User: The target is the transcription factor Pcc1, and the binder is a nanobody, numbered sequentially along its chain.

Target sequence: MKAVIETGFANANAAKKALSVMKTTSPKAEDEDDSAAVKRAEVTFSCKGSSLHCVVSAKDFTALRARVTSLLRDLRVVYDAAEAAQGN

Starting nanobody: QVQLQESGGGLVQAGGSLRLSCAASGNTVRDNYVGWYRQAPGKEREFVAGIYYGTRVYADSVKGRFTISRDNAKNTVYLQMNSLKPEDTAVYYCAALDLDTYNDYWGQGTQVTVSS

A model of the two together, with the target as the first chain:
Amino acid sequence: MKAVIETGFANANAAKKALSVMKTTSPKAEDEDDSAAVKRAEVTFSCKGSSLHCVVSAKDFTALRARVTSLLRDLRVVYDAAEAAQGN
Amino acid sequence: QVQLQESGGGLVQAGGSLRLSCAASGNTVRDNYVGWYRQAPGKEREFVAGIYYGTRVYADSVKGRFTISRDNAKNTVYLQMNSLKPEDTAVYYCAALDLDTYNDYWGQGTQVTVSS
């Protein structure tokens, strides 16, 4: 089963910077979520224009939900940092 | 205390469109992940779409047909459903999820029926 995550940024350069951060930033090792469920999901990242896209693939709903919720927390941090850099 | 109320369900022909609304109390839409889920009779509940700040999530099966959006001033999340198929027939639930505690809050559901 798959989910598509989309985060919009102010411009394509901001999205590319966010992509780089997401690819090089490990998920937090101290995550309170079920770490085994997060690891059972595969994630790919890409940019389309000013949007960062993540595709999450997992065998079951529990693994999918765990990885998606972990990514949502990381994406919020990256998004807020990008907004602060734009003077927002 | 979080309260959620869905609306906008109904009967529609295949290929048609519906817009669902999830009205929430307080700042729930601004501050929390809000998701849409659906459950057909005899099937497991499945994820449909979600929104959290600047991020949107879609199940692969609805990507390109469904669009999630929100209005923070009205504390409401919308699900625009286009190109509806009979397979989309289900009770649709909205839910708010606190990503720190994983506590969630559910609406009562709204029926969507897509006839061929």

Advisor: All structures and binding outcomes here are computed predictions, not measurements.

User: What happens when the binder changes Thr55 to Asn, Leu97 to Val and Tyr102 to Ile?

Advisor: This mutant is predicted to bind far worse than the starting design, which remains the reference. Originally, Thr55 in CDR2 hydrogen-bonds to target Thr7 and touches Leu72. In CDR3, Tyr102 hydrogen-bonds to target Arg73, while Leu97 makes little contact. The mutant cannot be placed reliably, so the cause is unclear.

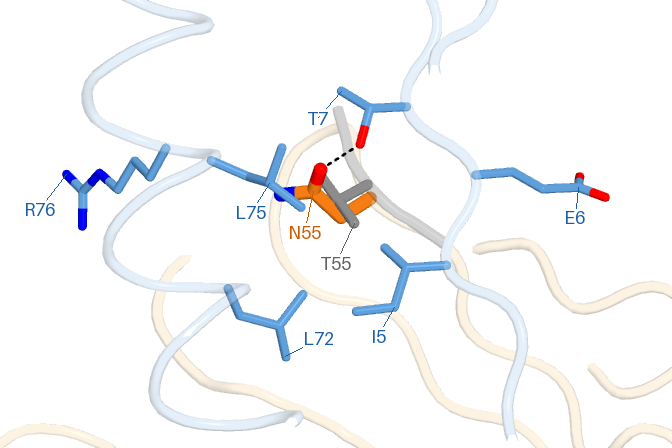
Thr55 to Asn near target Thr7 and Leu72, with the old side chain gray, the new orange and the target blue. Throughout, dashed lines are the polar contacts of just the one model drawn; the text follows the consensus of the predictions, so the two can differ.

User: What about Tyr58 to Arg?

Advisor: It is predicted to improve binding and becomes the reference. This CDR2 position keeps its backbone hydrogen bond to target Val4, while its side chain shifts from target Glu6 to Val4. In the framework, binder Glu44 gains contact with target Phe61, but binder Lys63 loses Val4 and its Glu6 salt bridge. That trade does not clearly explain the gain.

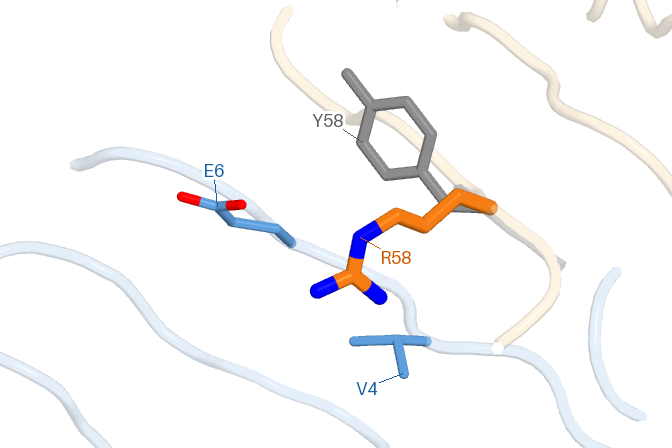
Tyr58 to Arg beside target Val4 and Glu6.

User: Tyr52 to Glu, Arg56 to His and Leu97 to Asn?

Advisor: The calculation strongly disfavors them. Tyr52 in CDR2 lies against target Leu72 and Arg76, hydrogen-bonding to the latter. Glu52 offers only a salt bridge to Arg76, perhaps a poor substitute for the ring. His56 keeps the backbone bond to target Glu6, while Asn97 loses target Thr69.

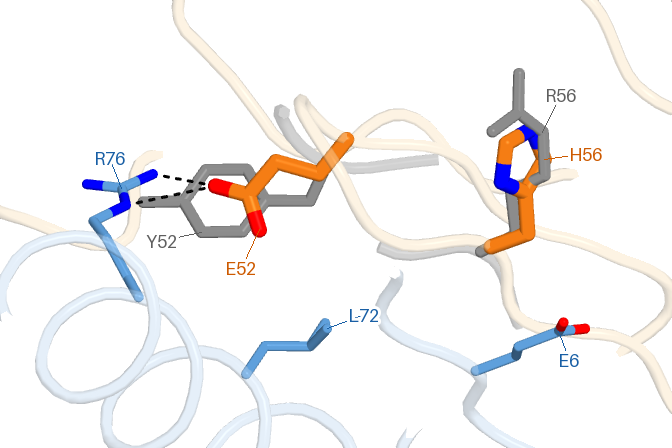
Tyr52 to Glu and Arg56 to His with target Glu6, Leu72 and Arg76.

User: And Arg56 to Leu alone?

Advisor: Predicted binding is essentially unchanged, so the reference stands. Both residues hydrogen-bond to target Glu6 through the backbone, which suggests the side chain matters little.

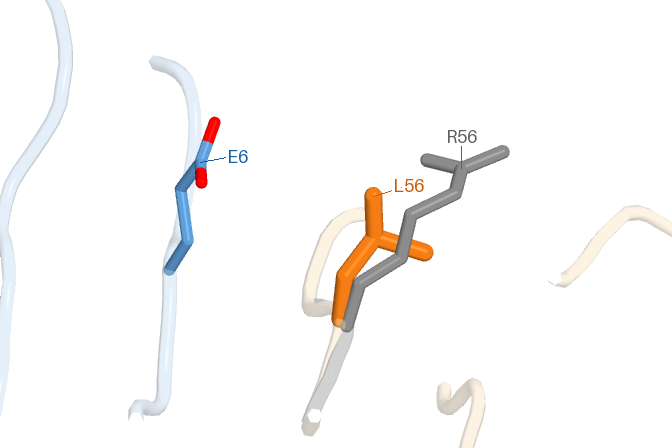
Arg56 to Leu beside target Glu6.

User: How do Tyr33 to Ile, Leu99 to Lys and Asp104 to Arg fare?

Advisor: They are predicted to impair binding severely. The nanobody docks differently: position 33 in CDR1 leaves target Leu72 for Arg76 and Asp80, and Lys99 in CDR3 loses leucine's hold on target Thr69, Leu72 and Arg73. Position 104 trades its salt bridge with target Arg65 for one with Asp80. Positive charges facing these arginines plausibly destabilize the original arrangement.

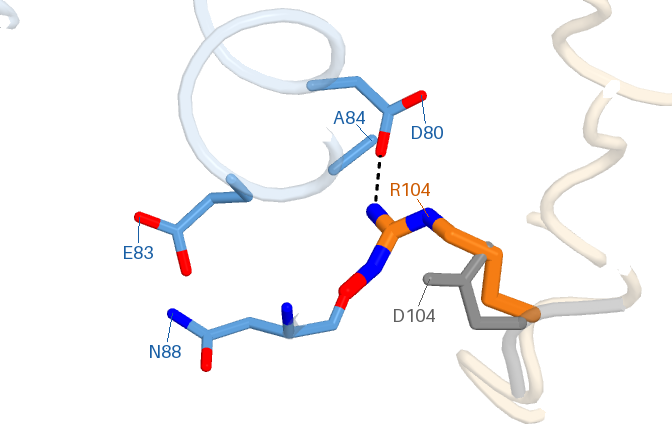
Asp104 to Arg near target Asp80, Ala84 and Asn88, with the old binder laid onto the new pose.

User: Tyr53 to Phe, Leu97 to Val and Tyr102 to Leu?

Advisor: The calculation finds little difference, and the reference stays. Phe53 in CDR2 preserves the ring contact with target Arg76. Val97 loses target Thr69 and Leu102 loses target Arg73, so those contacts seem dispensable.

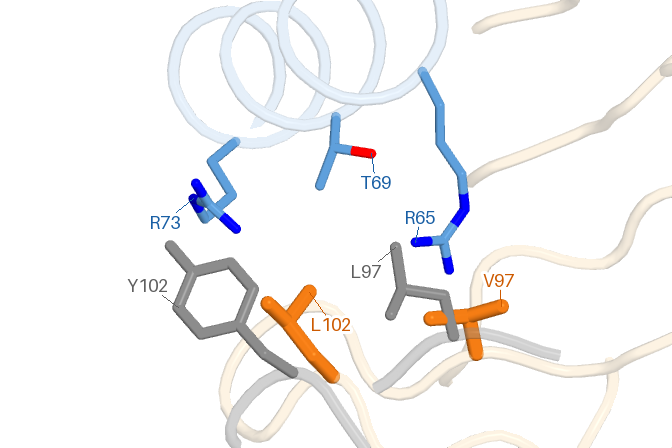
Tyr102 to Leu and Leu97 to Val near target Arg65, Thr69 and Arg73.

User: What of Tyr53 to Phe, Arg56 to Gly, Leu97 to Ile and Tyr102 to Ser?

Advisor: This combination is predicted to bind much worse. Yet Phe53 adds target Leu75 and Tyr79, Ser102 still hydrogen-bonds to target Arg73, and Gly56 keeps its backbone bond. Ile97 loses target Thr69, and binder Val57 loses target Val68. Glycine may loosen the CDR2 strand, though no mutant isolates it.

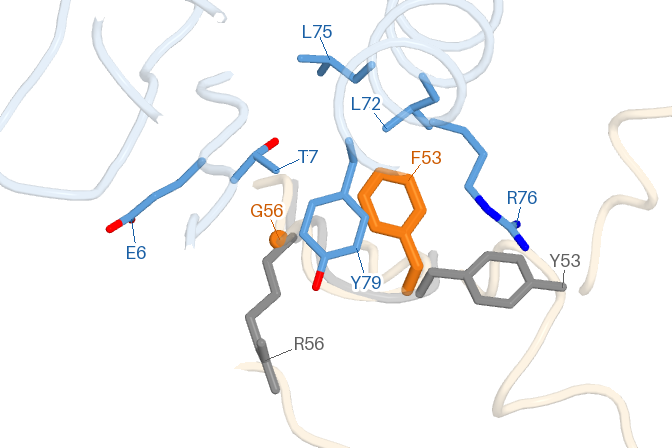
Tyr53 to Phe and Arg56 to Gly with target Glu6, Leu75, Arg76 and Tyr79.

User: Gly54 to Arg, Thr55 to Val and Val57 to Tyr?

Advisor: These are heavily disfavored by the calculation, which yields no dependable complex. In the reference, Val57 sits between target Ile5 on a strand and Val68 on a helix, where tyrosine might be too large. Val55 also lacks the hydroxyl that bonds to target Thr7.

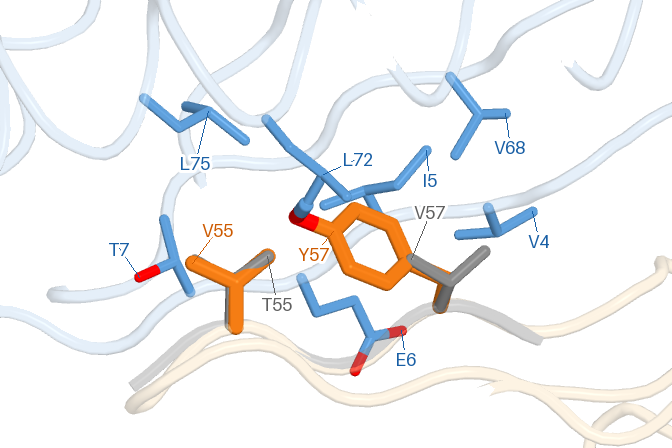
Val57 to Tyr and Thr55 to Val near target Ile5, Thr7, Val68 and Leu72.

User: Arg58 to Ser, Leu99 to Phe, Tyr102 to Glu and Asp104 to Tyr?

Advisor: The mutant is predicted to bind worse. Phe99 keeps leucine's partners, and Glu102 forms a salt bridge with target Arg73. However, Ser58 holds target Val4 only through the backbone, and Tyr104 touches target Arg65 without pairing with its charge. Either loss could contribute.

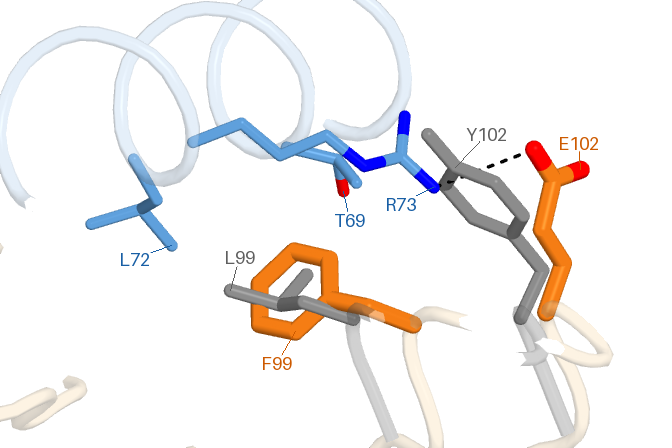
Leu99 to Phe and Tyr102 to Glu against target Thr69, Leu72 and Arg73.

User: Gly54 to Asn, Thr55 to Met and Arg56 to Leu?

Advisor: The calculation favors this set, making it the new reference. Met55 gives up threonine's hydrogen bond but reaches target Thr7, Leu72, Leu75 and Arg76, a long nonpolar chain suiting the space between strand and helix. Asn54, where glycine made little contact, hydrogen-bonds to the backbone of target Gly8 and meets Tyr79. Leu56 alone changed little, so the other mutations probably supply the gain.

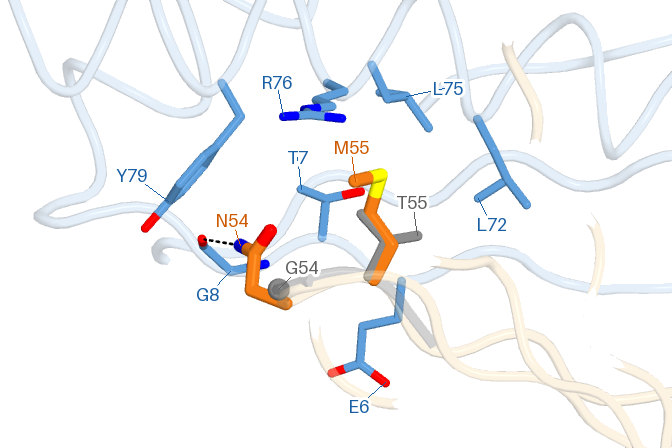
Thr55 to Met and Gly54 to Asn among target Thr7, Gly8, Leu72, Leu75 and Tyr79.

User: Tyr33 to Met, Tyr52 to Leu, Met55 to Leu and Leu97 to His?

Advisor: Together they are predicted to impair binding greatly, with no trustworthy placement. In the reference, Tyr33, Tyr52 and Met55 all contact target Leu72, so replacing them at once may dismantle that cluster.

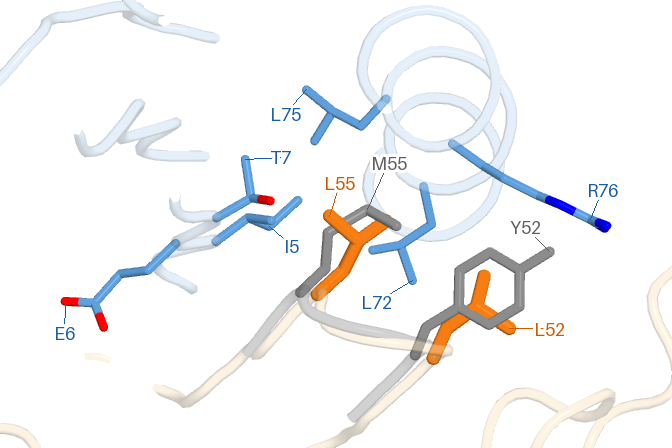
Met55 to Leu and Tyr52 to Leu near target Thr7, Leu72 and Arg76.

User: Just Tyr102 to Asp?

Advisor: It makes no appreciable difference to predicted binding, and Tyr102 stays. A salt bridge with target Arg73 replaces the ring's contact with that residue, apparently an even exchange.

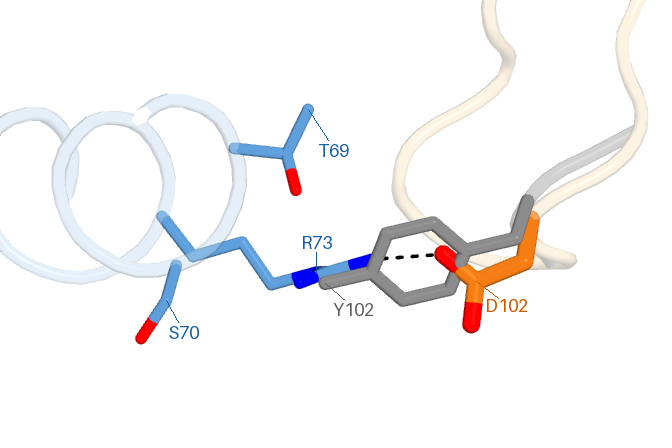
Tyr102 to Asp beside target Thr69, Ser70 and Arg73.

User: Tyr52 to Phe, Leu56 to Asp, Arg58 to Phe and Leu99 to Ala?

Advisor: Much worse binding is predicted. The docking is too uncertain to read new contacts. Phe52 lacks the hydroxyl for target Arg76, Ala99 shortens a side chain lying along the target helix, and Asp56 might repel target Glu6.

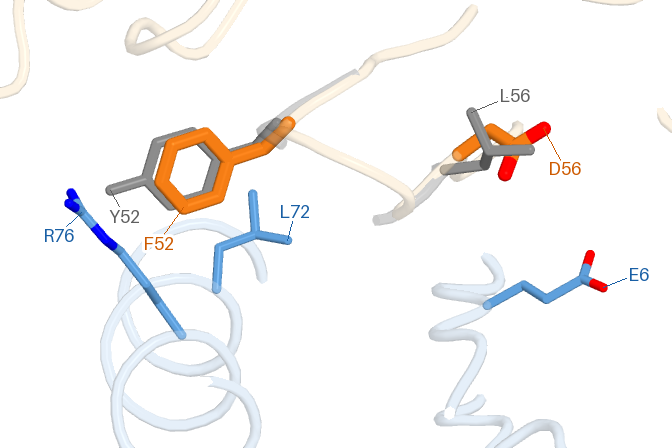
Tyr52 to Phe and Leu56 to Asp near target Glu6, Leu72 and Arg76, with the mutant laid onto the earlier pose.

User: Tyr53 to Arg, Asn54 to Val, Arg58 to Tyr and Leu97 to Asp?

Advisor: This mutant is predicted to bind better and takes over as the reference. Arg53 forms a salt bridge with target Asp80, despite lying near the like-charged Arg76. Asp97 trades contact with target Thr69 for a salt bridge with Arg65. Val54 keeps target Tyr79 but loses the Gly8 bond, and Tyr58 keeps the backbone bond to target Val4. Binder Asp100 and Lys63 now pair with target Arg76 and Glu6, respectively. Better charge matching is a likely explanation, though no single mutation can be credited.

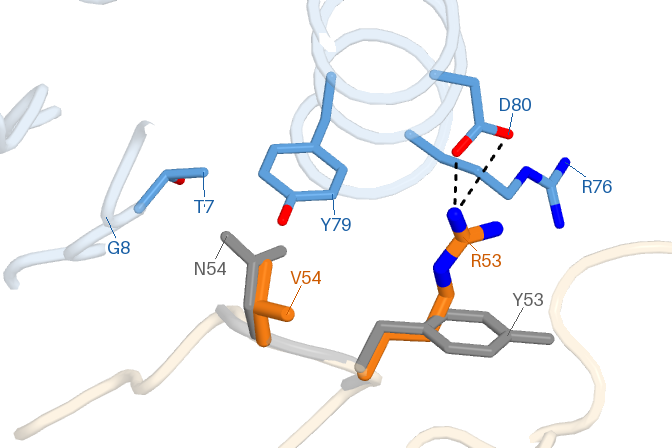
Asn54 to Val and Tyr53 to Arg with target Arg76, Tyr79 and Asp80.

User: Met55 to Ala, Leu56 to Thr, Asp97 to Glu and Asp104 to Glu?

Advisor: The calculation disfavors them. Both glutamates still pair with target Arg65, and Thr56 retains the backbone bond. Ala55 only grazes the surface that methionine covers, making it the likeliest cause.

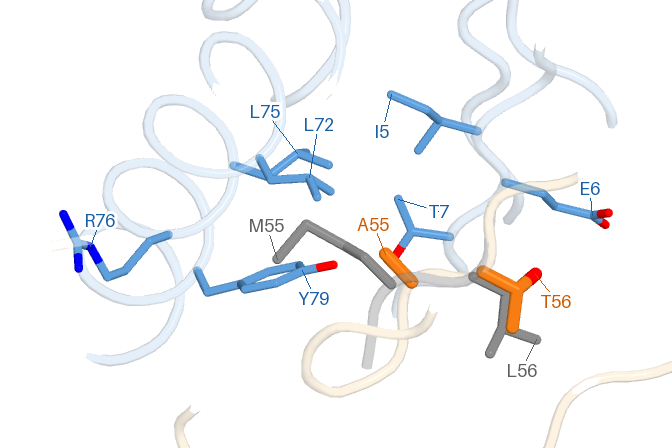
Met55 to Ala and Leu56 to Thr near target Glu6, Thr7, Leu72 and Leu75.

User: Tyr33 to Asn, Arg53 to Thr and Val57 to Leu?

Advisor: These are predicted to impair binding. Thr53 loses target Arg76 and the Asp80 salt bridge, while Asn33 keeps target Leu72 but loses Thr69. Leu57 retains target Ile5 and swaps Val68 for Leu72. The shorter side chains at 33 and 53 may reach too little of the helix.

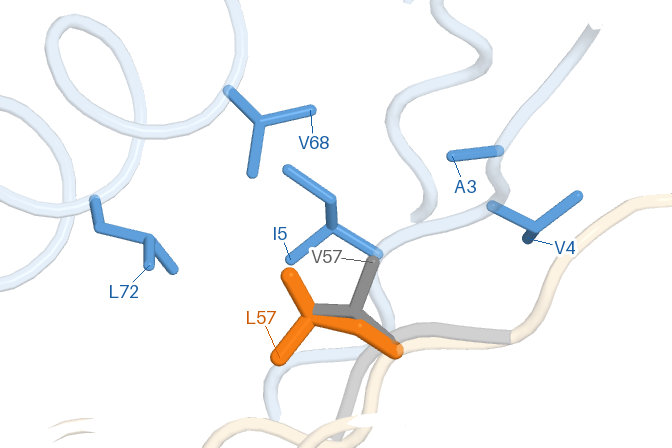
Val57 to Leu among target Ile5, Val68 and Leu72.

User: Tyr33 to Phe, Tyr58 to Leu, Leu99 to Val and Asp100 to Arg?

Advisor: Binding is predicted to be worse. Val99 and Leu58 preserve their contacts, but Phe33 loses target Thr69, and Arg100 forfeits the salt bridge to target Arg76. Binder Arg53 and Lys63 lose their salt bridges too, suggesting disrupted charge pairing.

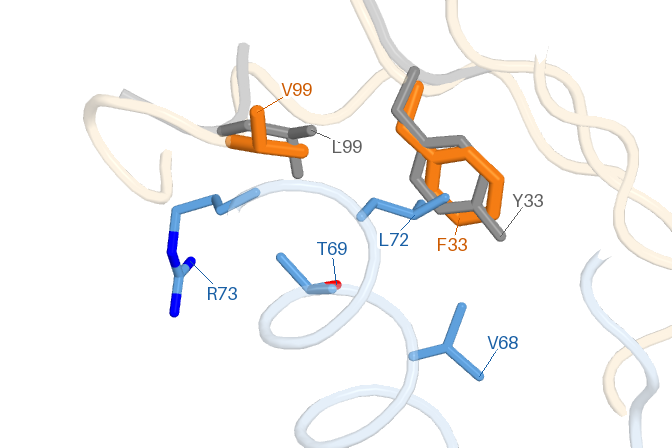
Leu99 to Val and Tyr33 to Phe near target Thr69, Leu72 and Arg73.

User: Which design comes out best, and what does this target want?

Advisor: The best carries Arg53, Val54, Met55, Leu56 and Asp97, with Tyr58 restored. It is predicted to bind far better than the start, with a confidently modelled interface.

Final nanobody: QVQLQESGGGLVQAGGSLRLSCAASGNTVRDNYVGWYRQAPGKEREFVAGIYRVMLVYADSVKGRFTISRDNAKNTVYLQMNSLKPEDTAVYYCAADDLDTYNDYWGQGTQVTVSS

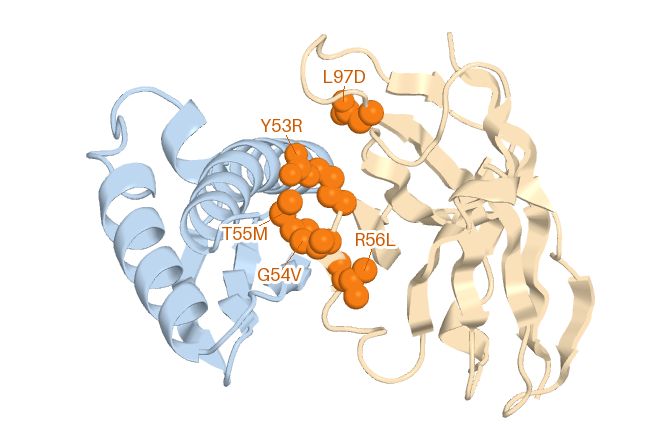
The final complex, with the target pale blue, the binder pale orange and side chains that differ from the start as orange spheres.

The predictions favor a binder whose backbone at 56, 58 and 60 pairs with target Glu6, Val4 and Lys2. Beside that strand, they favor long, nonpolar Met55 and compact Val57 against the target helix, with Tyr33 and Tyr52 covering target Leu72. Binder Leu99 lies against target Thr69 and Arg73, and framework Tyr37 meets target Phe61.

Charges are best matched: acidic binder residues at 97 and 104 for target Arg65, Asp100 for target Arg76, and Arg53 for target Asp80. Position 102 tolerates varied side chains, and 56 accepts arginine or leucine.

The changes to avoid, all inferred from combined mutations, are replacing Tyr33 or Tyr52, shrinking Met55, enlarging Val57, putting glycine or aspartate at 56, and adding positive charge at 99, 100 or 104.